# Side-chain changes in a minibinder against acyl carrier protein

The serine that carries the phosphopantetheine arm in acyl carrier proteins lay at one end of the site examined here. The target was a eukaryotic acyl carrier protein, and the binder was a helical minibinder of 63 residues. All structures and binding effects described here were predicted by computation, and none was measured.

Target: MDDRSTLRVETDDGNAGRATTQSACRAYGAGFLNEDEVTARVVSVVKNFAKVDASKVTATSAFAGDLGLDSLDTVEVVMAMEEEFAVEIPDAEADKIQSIPEAVSYLAANPNAK

Starting design: SPIDDFVDEIERALEQAGPDDFEDAVEVVREIIRRFGVEFSRDLFKALYRILKEYKRKLKAKR

Co-folded model of the target and the binder:
Amino acid sequence: MDDRSTLRVETDDGNAGRATTQSACRAYGAGFLNEDEVTARVVSVVKNFAKVDASKVTATSAFAGDLGLDSLDTVEVVMAMEEEFAVEIPDAEADKIQSIPEAVSYLAANPNAK
Amino acid sequence: SPIDDFVDEIERALEQAGPDDFEDAVEVVREIIRRFGVEFSRDLFKALYRILKEYKRKLKAKR
């Protein structure tokens, strides 16, 4: 049994992976999306943006510095993320999203993201 | 202020062109950015974001 694990924080997969198949259990925990899922969806949104070279997109890409996107491109990308996750992002928060990690950080912390 | 002139020009151009497709609206905005040469800034981002979100909302409510 796991009783002897005593104080091991046996955490990760046990809580998230019970449903195991990804499609069934996105509501685990406090209603926040899984960060790995958010990352994959954000990367997909950015790869599908017409001006972006999909092969350059990584989980750490900066929109301007790594992908060559300008302000208007970034606005479009953030708006595409709003649609993908069914949220509204205030302009004060949206202007802070200049990279994939920043987008993931915001969306994973947003309880309304779906 | 340069941002106010920019906003006015964007709104005028969108009104004149009247695009029925969000991607076409983005191209109108892109042309104005090119013309004004406004430097990439947080103020530019917020202005574009507000303008385009409002326009998209109007497209969804359009009859």
């Amino acid at each position: 049994m796991d009783d002897r694990s005593t104080l091991r924080v046996e955490t990760d997969d046990g809580n998230a992976g019970r449903a195991t198949t990804q499609s069934a259990c996105r509501a685990y925990g406090a209603g926040f999306l899984n960060e790995d899922e958010v990352t994959a969806r954000v990367v997909s949104v950015v790869k599908n943006f017409a001006k972006v070279d999909a092969s350059k997109v990584t989980a750490t890409s900066a929109f301007a510095g790594d992908l060559g996107l300008d302000s208007l491109d970034t606005v479009e990308v953030v708006m595409a993320m709003e649609e993908e996750f069914a949220v509204e992002i205030p302009d004060a928060e949206a202007d802070k999203i200049q990279s994939i990690p920043e987008a993931v950080s915001y969306l994973a912390a947003n309880p309304n993201a779906k | 202020s340069p941002i106010d002139d920019f906003v006015d020009e964007i709104e005028r151009a969108l009104e004149q062109a009247g695009p029925d497709d969000f991607e076409d609206a983005v191209e109108v905005v892109r042309e104005i950015i090119r013309r004004f040469g406004v430097e990439f800034s947080r103020d530019l981002f917020k202005a574009l974001y507000r303008i385009l979100k409002e326009y998209k909302r109007k497209l969804k409510a359009k009859r």

From that serine, S71, a target helix presented nonpolar L72, V75 and M79 among acidic residues. Binder helix 2 lay mainly against target L72, while helix 3 placed F45 and Y49 on target V75 and A94. Each candidate was built from and compared with the working design, the best obtained up to that point.

## Helix 3 and the acidic rim

Candidate 1 combined R42S and K56R in helix 3. R42 had formed a salt bridge with target D95, while K56 had touched target M79 and paired with E83. Predicted affinity rose, and both changes entered the working design. S42 hydrogen-bonded to D95. R56 kept the lysine's partners and added a salt bridge to target E82 and a hydrogen bond to the M79 backbone. Its broad guanidinium group may have suited these neighboring acceptors, although neither change was tested alone.

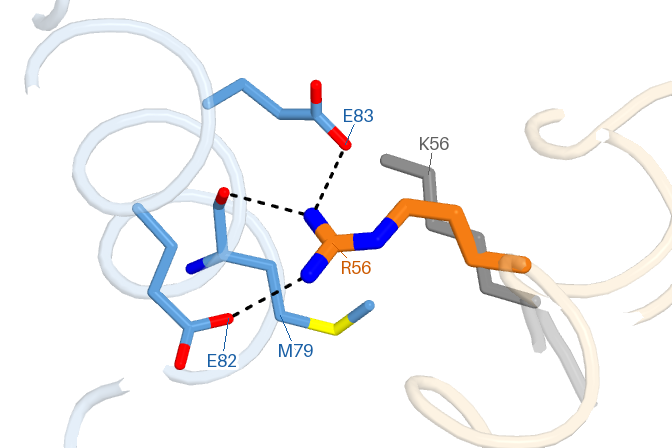
K56R beside target M79, E82 and E83, with the old side chain gray, the new one orange and target residues blue. Dashes in these pictures mark polar contacts in a single prediction; only those that persist from model to model count as bonds in the text.

Candidate 2 carried F22I in helix 2 with K46Y and Y49N in helix 3. F22 had touched target M79, and K46 target D91 and D95. Y49 had covered target V75, V78, M79, D91 and A94, hydrogen-bonding to E82 and the I89 backbone. The set was predicted to destabilize the complex and was dropped. I22 and Y46 kept their predecessors' partners, but N49 only touched V75 and hydrogen-bonded to D91. Loss of the ring's broad packing was the likeliest cause.

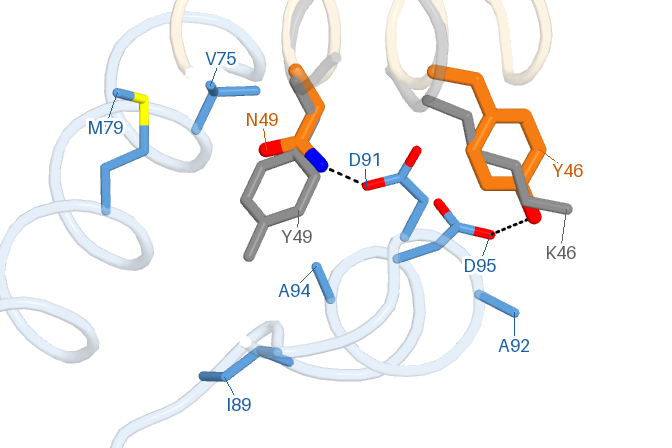
Y49N and K46Y near target V75, M79, I89, D91 and D95.

## Helices 2 and 3 along the nonpolar ridge

Candidate 3 paired R30L with R56K. R30, in helix 2, had rested on target L72 and formed salt bridges with D70, D73 and E76, close to the target's like-charged K51. R56 had engaged target M79, E82 and E83. Predicted affinity fell sharply, and both arginines stayed. L30 retained only L72, while K56 lost the E82 bridge and the backbone hydrogen bond. Either change could have been responsible.

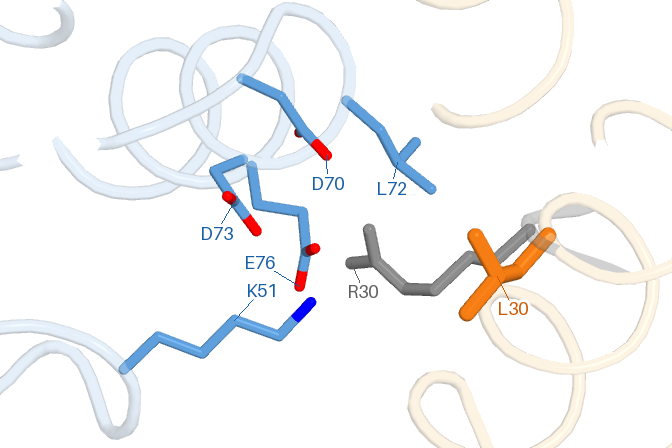
R30L among target K51, D70, L72, D73 and E76.

In candidate 4, V29W and L52F enlarged residues in helices 2 and 3 that had touched target L72 and M79, respectively. The pair was predicted to destabilize the complex strongly and was discarded. F52 reached target L72, V75 and M79, but W29 found no lasting partner. Binder F22 also left M79, and binder V26 left target E76, suggesting that the added bulk displaced helix 2.

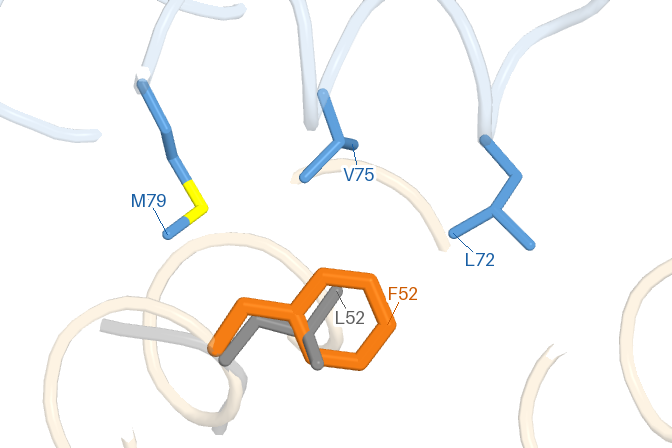
L52F against target L72, V75 and M79.

Candidate 5 introduced V26R, S42Y and L52W. V26 had lain against target L72 and E76, S42 had hydrogen-bonded to target D95, and L52 had touched target M79. Predicted affinity fell steeply, leaving the working design as it was. The binder could not be placed reliably, so no new contacts could be assigned. Crowding by the larger side chains was one possibility.

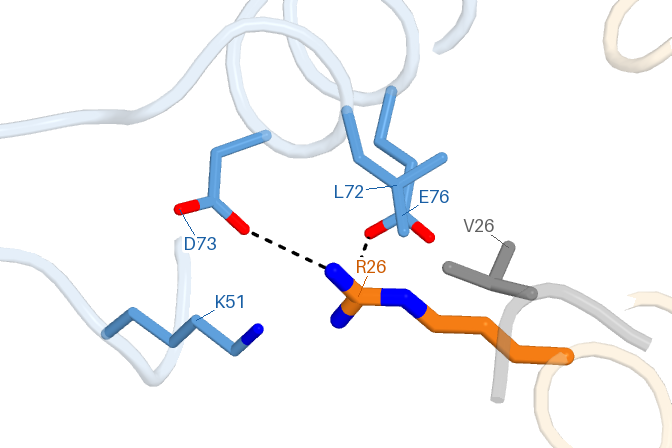
V26R near target K51, L72, D73 and E76.

Candidate 6 joined R30Q to K46Y. R30 had contacted target L72 and the surrounding carboxylates, and K46 target D91 and D95. A large fall in predicted affinity followed, and neither change was kept. Q30 touched only L72, Y46 touched only D91, and binder S42 lost its bond to D95. Removing positive charge at both positions may have been costly against so acidic a surface.

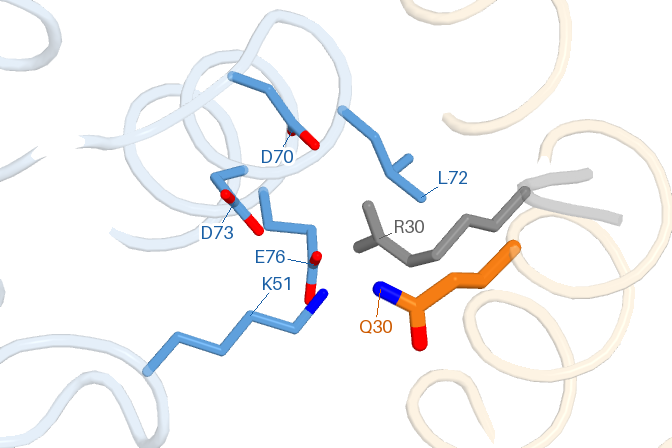
R30Q with target K51, D70, L72, D73 and E76.

In candidate 7, R30D reversed the charge facing target D70, D73 and E76, while Y49F removed the hydroxyl that had bonded to target E82 and I89. Predicted affinity was essentially unchanged, and the working design stood. D30 still touched target L72, and F49 preserved the ring's packing while also resting on I89. The ring therefore seemed more important than its hydroxyl. The contacts did not explain why aspartate was tolerated, but the result argued against blaming the earlier falls solely on the lost R30 bridges.

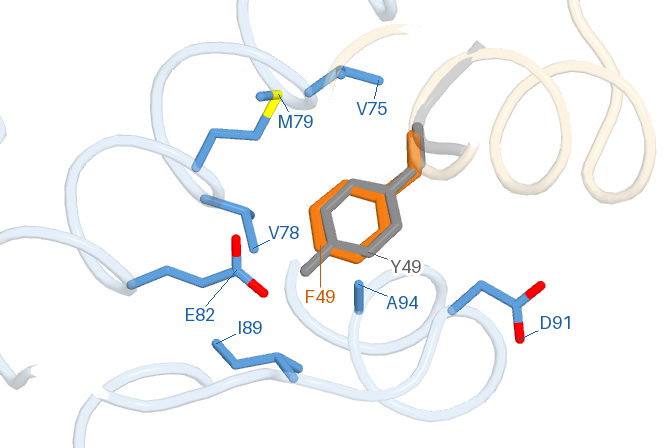
Y49F among target V75, V78, M79, E82, I89, D91 and A94.

## Helix 2 and the C-terminal end of helix 3

Candidate 8 made F22I and E23S early in helix 2, where F22 had touched target M79 and E23 had lacked a persistent partner. The changes were predicted to stabilize the complex and were carried forward. I22 stayed on M79 and S23 grazed target E76, although binder R30 lost its bridge to E76. Removing a negative charge near that glutamate may have helped, as might the fit of isoleucine.

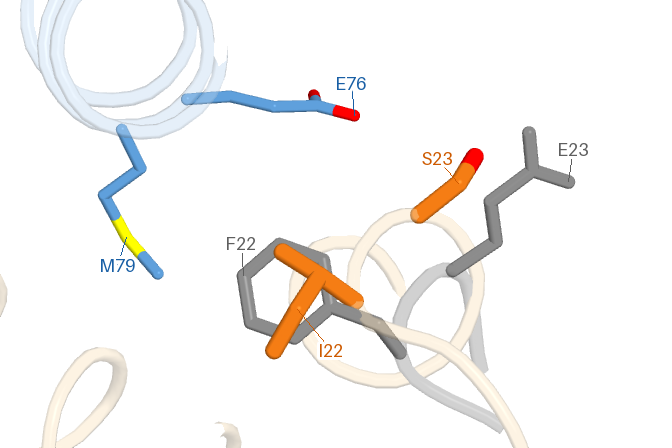
F22I and E23S beside target E76 and M79.

Candidate 9 combined D21S, at a loop position without regular target contact, and K60R, at a helix 3 position paired with target E83. Predicted affinity held level, and the pair was not adopted. S21 remained unengaged and R60 made the same salt bridge, consistent with the neutral result.

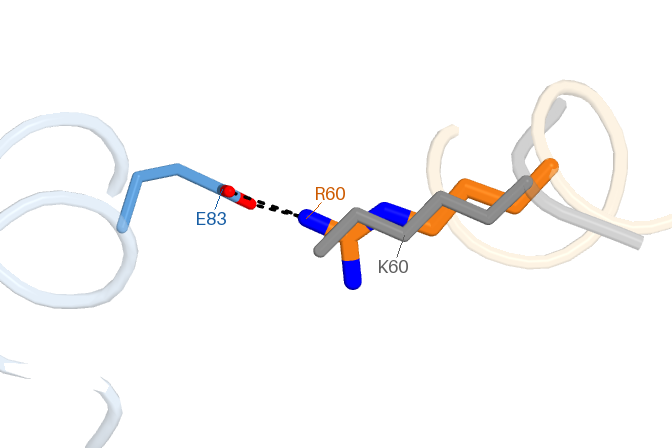
K60R opposite target E83.

Candidate 10 carried V26L and R56K. V26 had touched target L72 and E76, and R56 had spanned target M79, E82 and E83. Predicted affinity fell markedly, and both changes were set aside. L26 kept the valine's partners, whereas K56 again lost E82 and the M79 backbone bond. This suggested a preference for arginine, though a cost from the larger leucine could not be excluded.

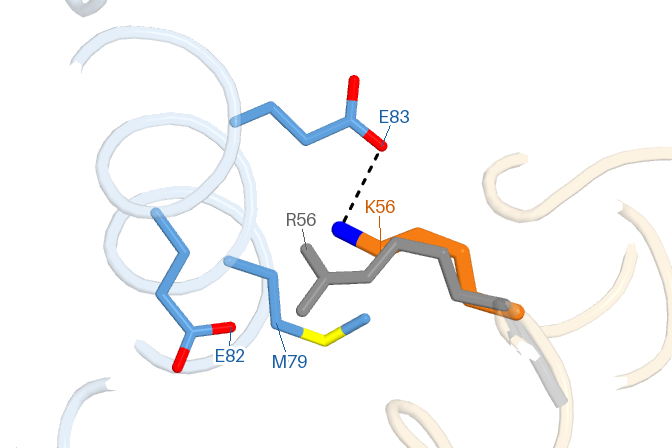
R56K beside target M79, E82 and E83.

Candidate 11 brought together R30Y, I33V and R56E. R30 had contacted target D70, L72 and D73, I33 in helix 2 had brushed L72, and R56 had bridged target E82 and E83. The combination was predicted to destabilize the complex severely and was rejected. No dependable bound arrangement emerged. Repulsion between E56 and the target glutamates was plausible but could not be separated from the other changes.

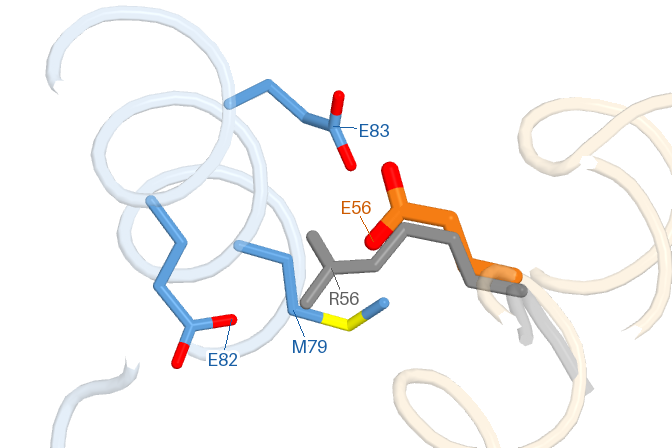
R56E, laid onto the earlier design's pose, near target M79, E82 and E83.

## Around target S71 and L72

Candidate 12 comprised F40V, K60R and R63Q. F40, in the loop before helix 3, had touched target S71 and L72. K60 had paired with target E83, and terminal R63 had made no sustained contact. Predicted affinity rose, and this became the working design. V40 touched only S71, R60 kept E83, and Q63 stayed free. Binder I33 and L48 now packed against L72, so the smaller loop residue may have let them settle closer, although its effect was not isolated.

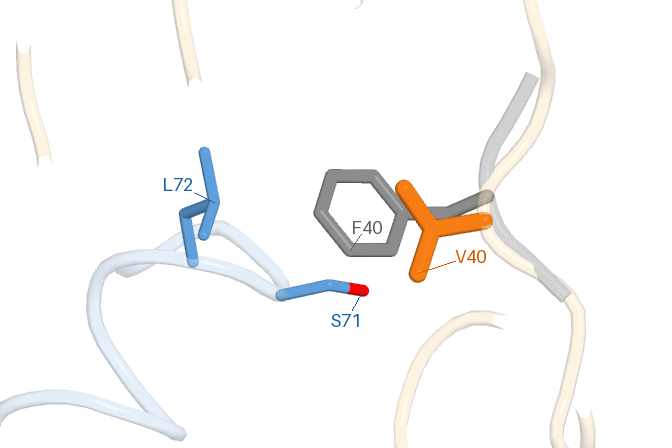
F40V next to target S71 and L72.

In candidate 13, V29W and V40T replaced valines that had touched target L72 and S71, respectively. Predicted affinity fell far below that of the working design, so the valines remained. Both new residues kept those partners, while binder R50 lost its packing and salt bridge with target D91. The local contacts offered no clear explanation, though tryptophan's bulk may have shifted the binder.

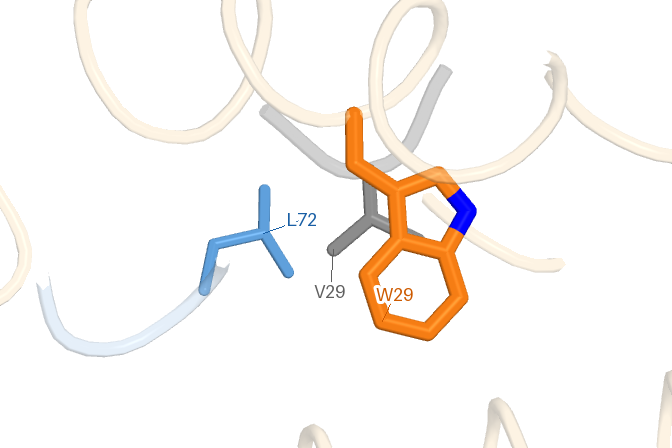
V29W against target L72.

Candidate 14 made V40I and L48K, where V40 had touched target S71 and L48, in helix 3, target L72. These were predicted to destabilize the complex greatly and were not retained. I40 had no consistent partner, and K48 hydrogen-bonded to S71 instead of covering L72. Placing a charge in this nonpolar cluster probably contributed.

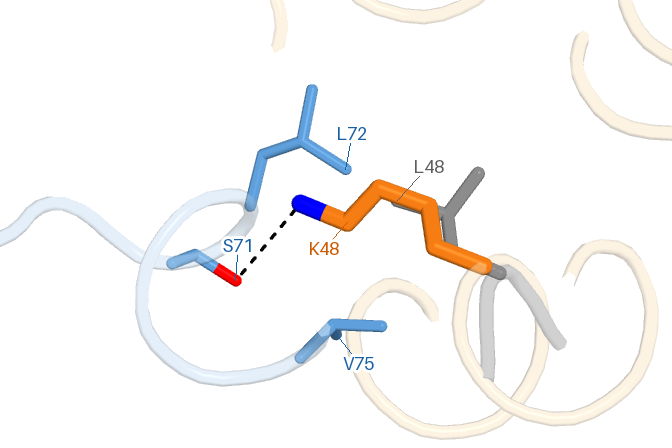
L48K near target S71, L72 and V75.

## Helix 1 and the middle of helix 3

Candidate 15 introduced P2L and I3T in helix 1, where neither original residue had steadily engaged the target. Predicted affinity stayed about the same, and the working design was kept. The new residues also remained outside the interface, which likely explained the result.

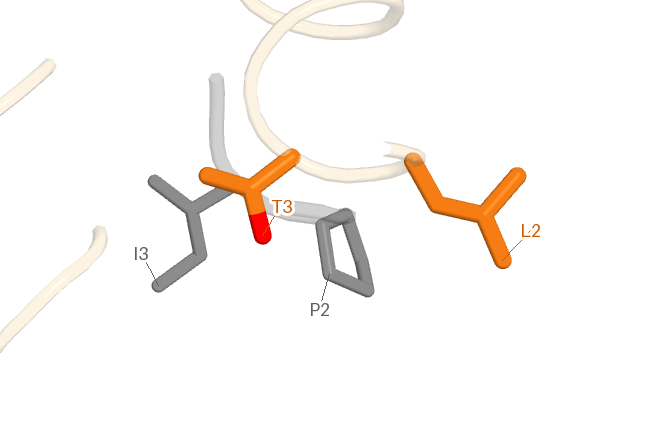
P2L and I3T, with no target residue close enough to be drawn.

Candidate 16 paired K46T with R50P in helix 3. K46 had lain against target D91 and D95, and R50 had formed a salt bridge with D91. Predicted affinity fell, and the changes were dropped. T46 only skimmed D95, P50 scarcely reached D91, and binder S42 lost its hydrogen bond. Short, uncharged residues probably suited this acidic patch less well, and proline may have strained the helix.

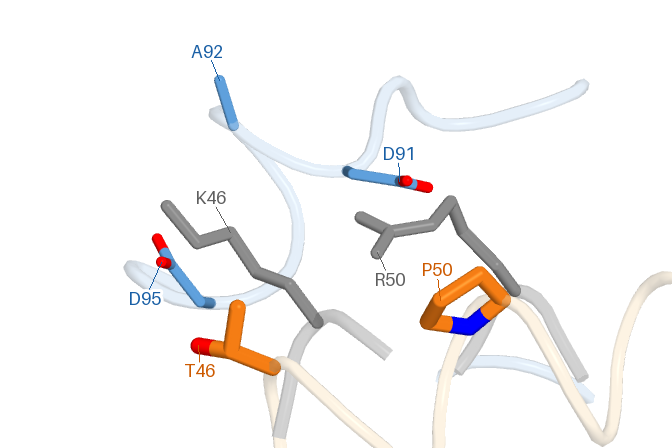
K46T and R50P beside target D91, A92 and D95.

## The whole interface

Candidate 12 was the best design overall, with predicted affinity far above that of the start. It carried F22I, E23S, F40V, R42S, K56R, K60R and R63Q.

Final design: SPIDDFVDEIERALEQAGPDDISDAVEVVREIIRRFGVEVSSDLFKALYRILKEYRRKLRAKQ

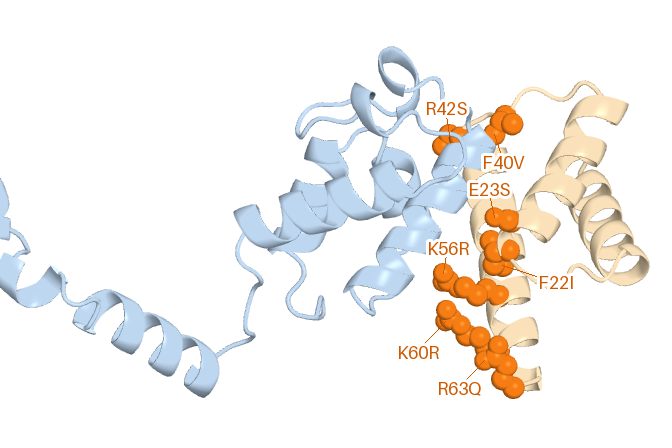
The final complex, with the target pale blue, the binder pale orange and side chains that differ from the start as orange spheres.

The predictions favored a nonpolar center bordered by positive charge. Medium-sized aliphatic binder residues covered the ridge, with V26, V29, I33 and L48 around target L72, I22 and L52 on target M79, and V40 beside target S71. Binder F45, which was never varied, and an aromatic ring at position 49 covered target V75 and A94.

At the rim, the predictions favored arginine at binder position 56, facing target E82 and E83 alongside binder K53 and R60. Basic residues at positions 46 and 50 suited target D91 and D95, and neutral S23 was compatible with target E76. The need for positive charge at binder position 30 remained uncertain.

The predictions disfavored candidates with bulky aromatics at binder positions 29 or 52, larger residues at 26, lysine at 48, asparagine at 49, proline at 50, or lysine or glutamate at 56. Because every candidate combined changes, each of these preferences remained an inference.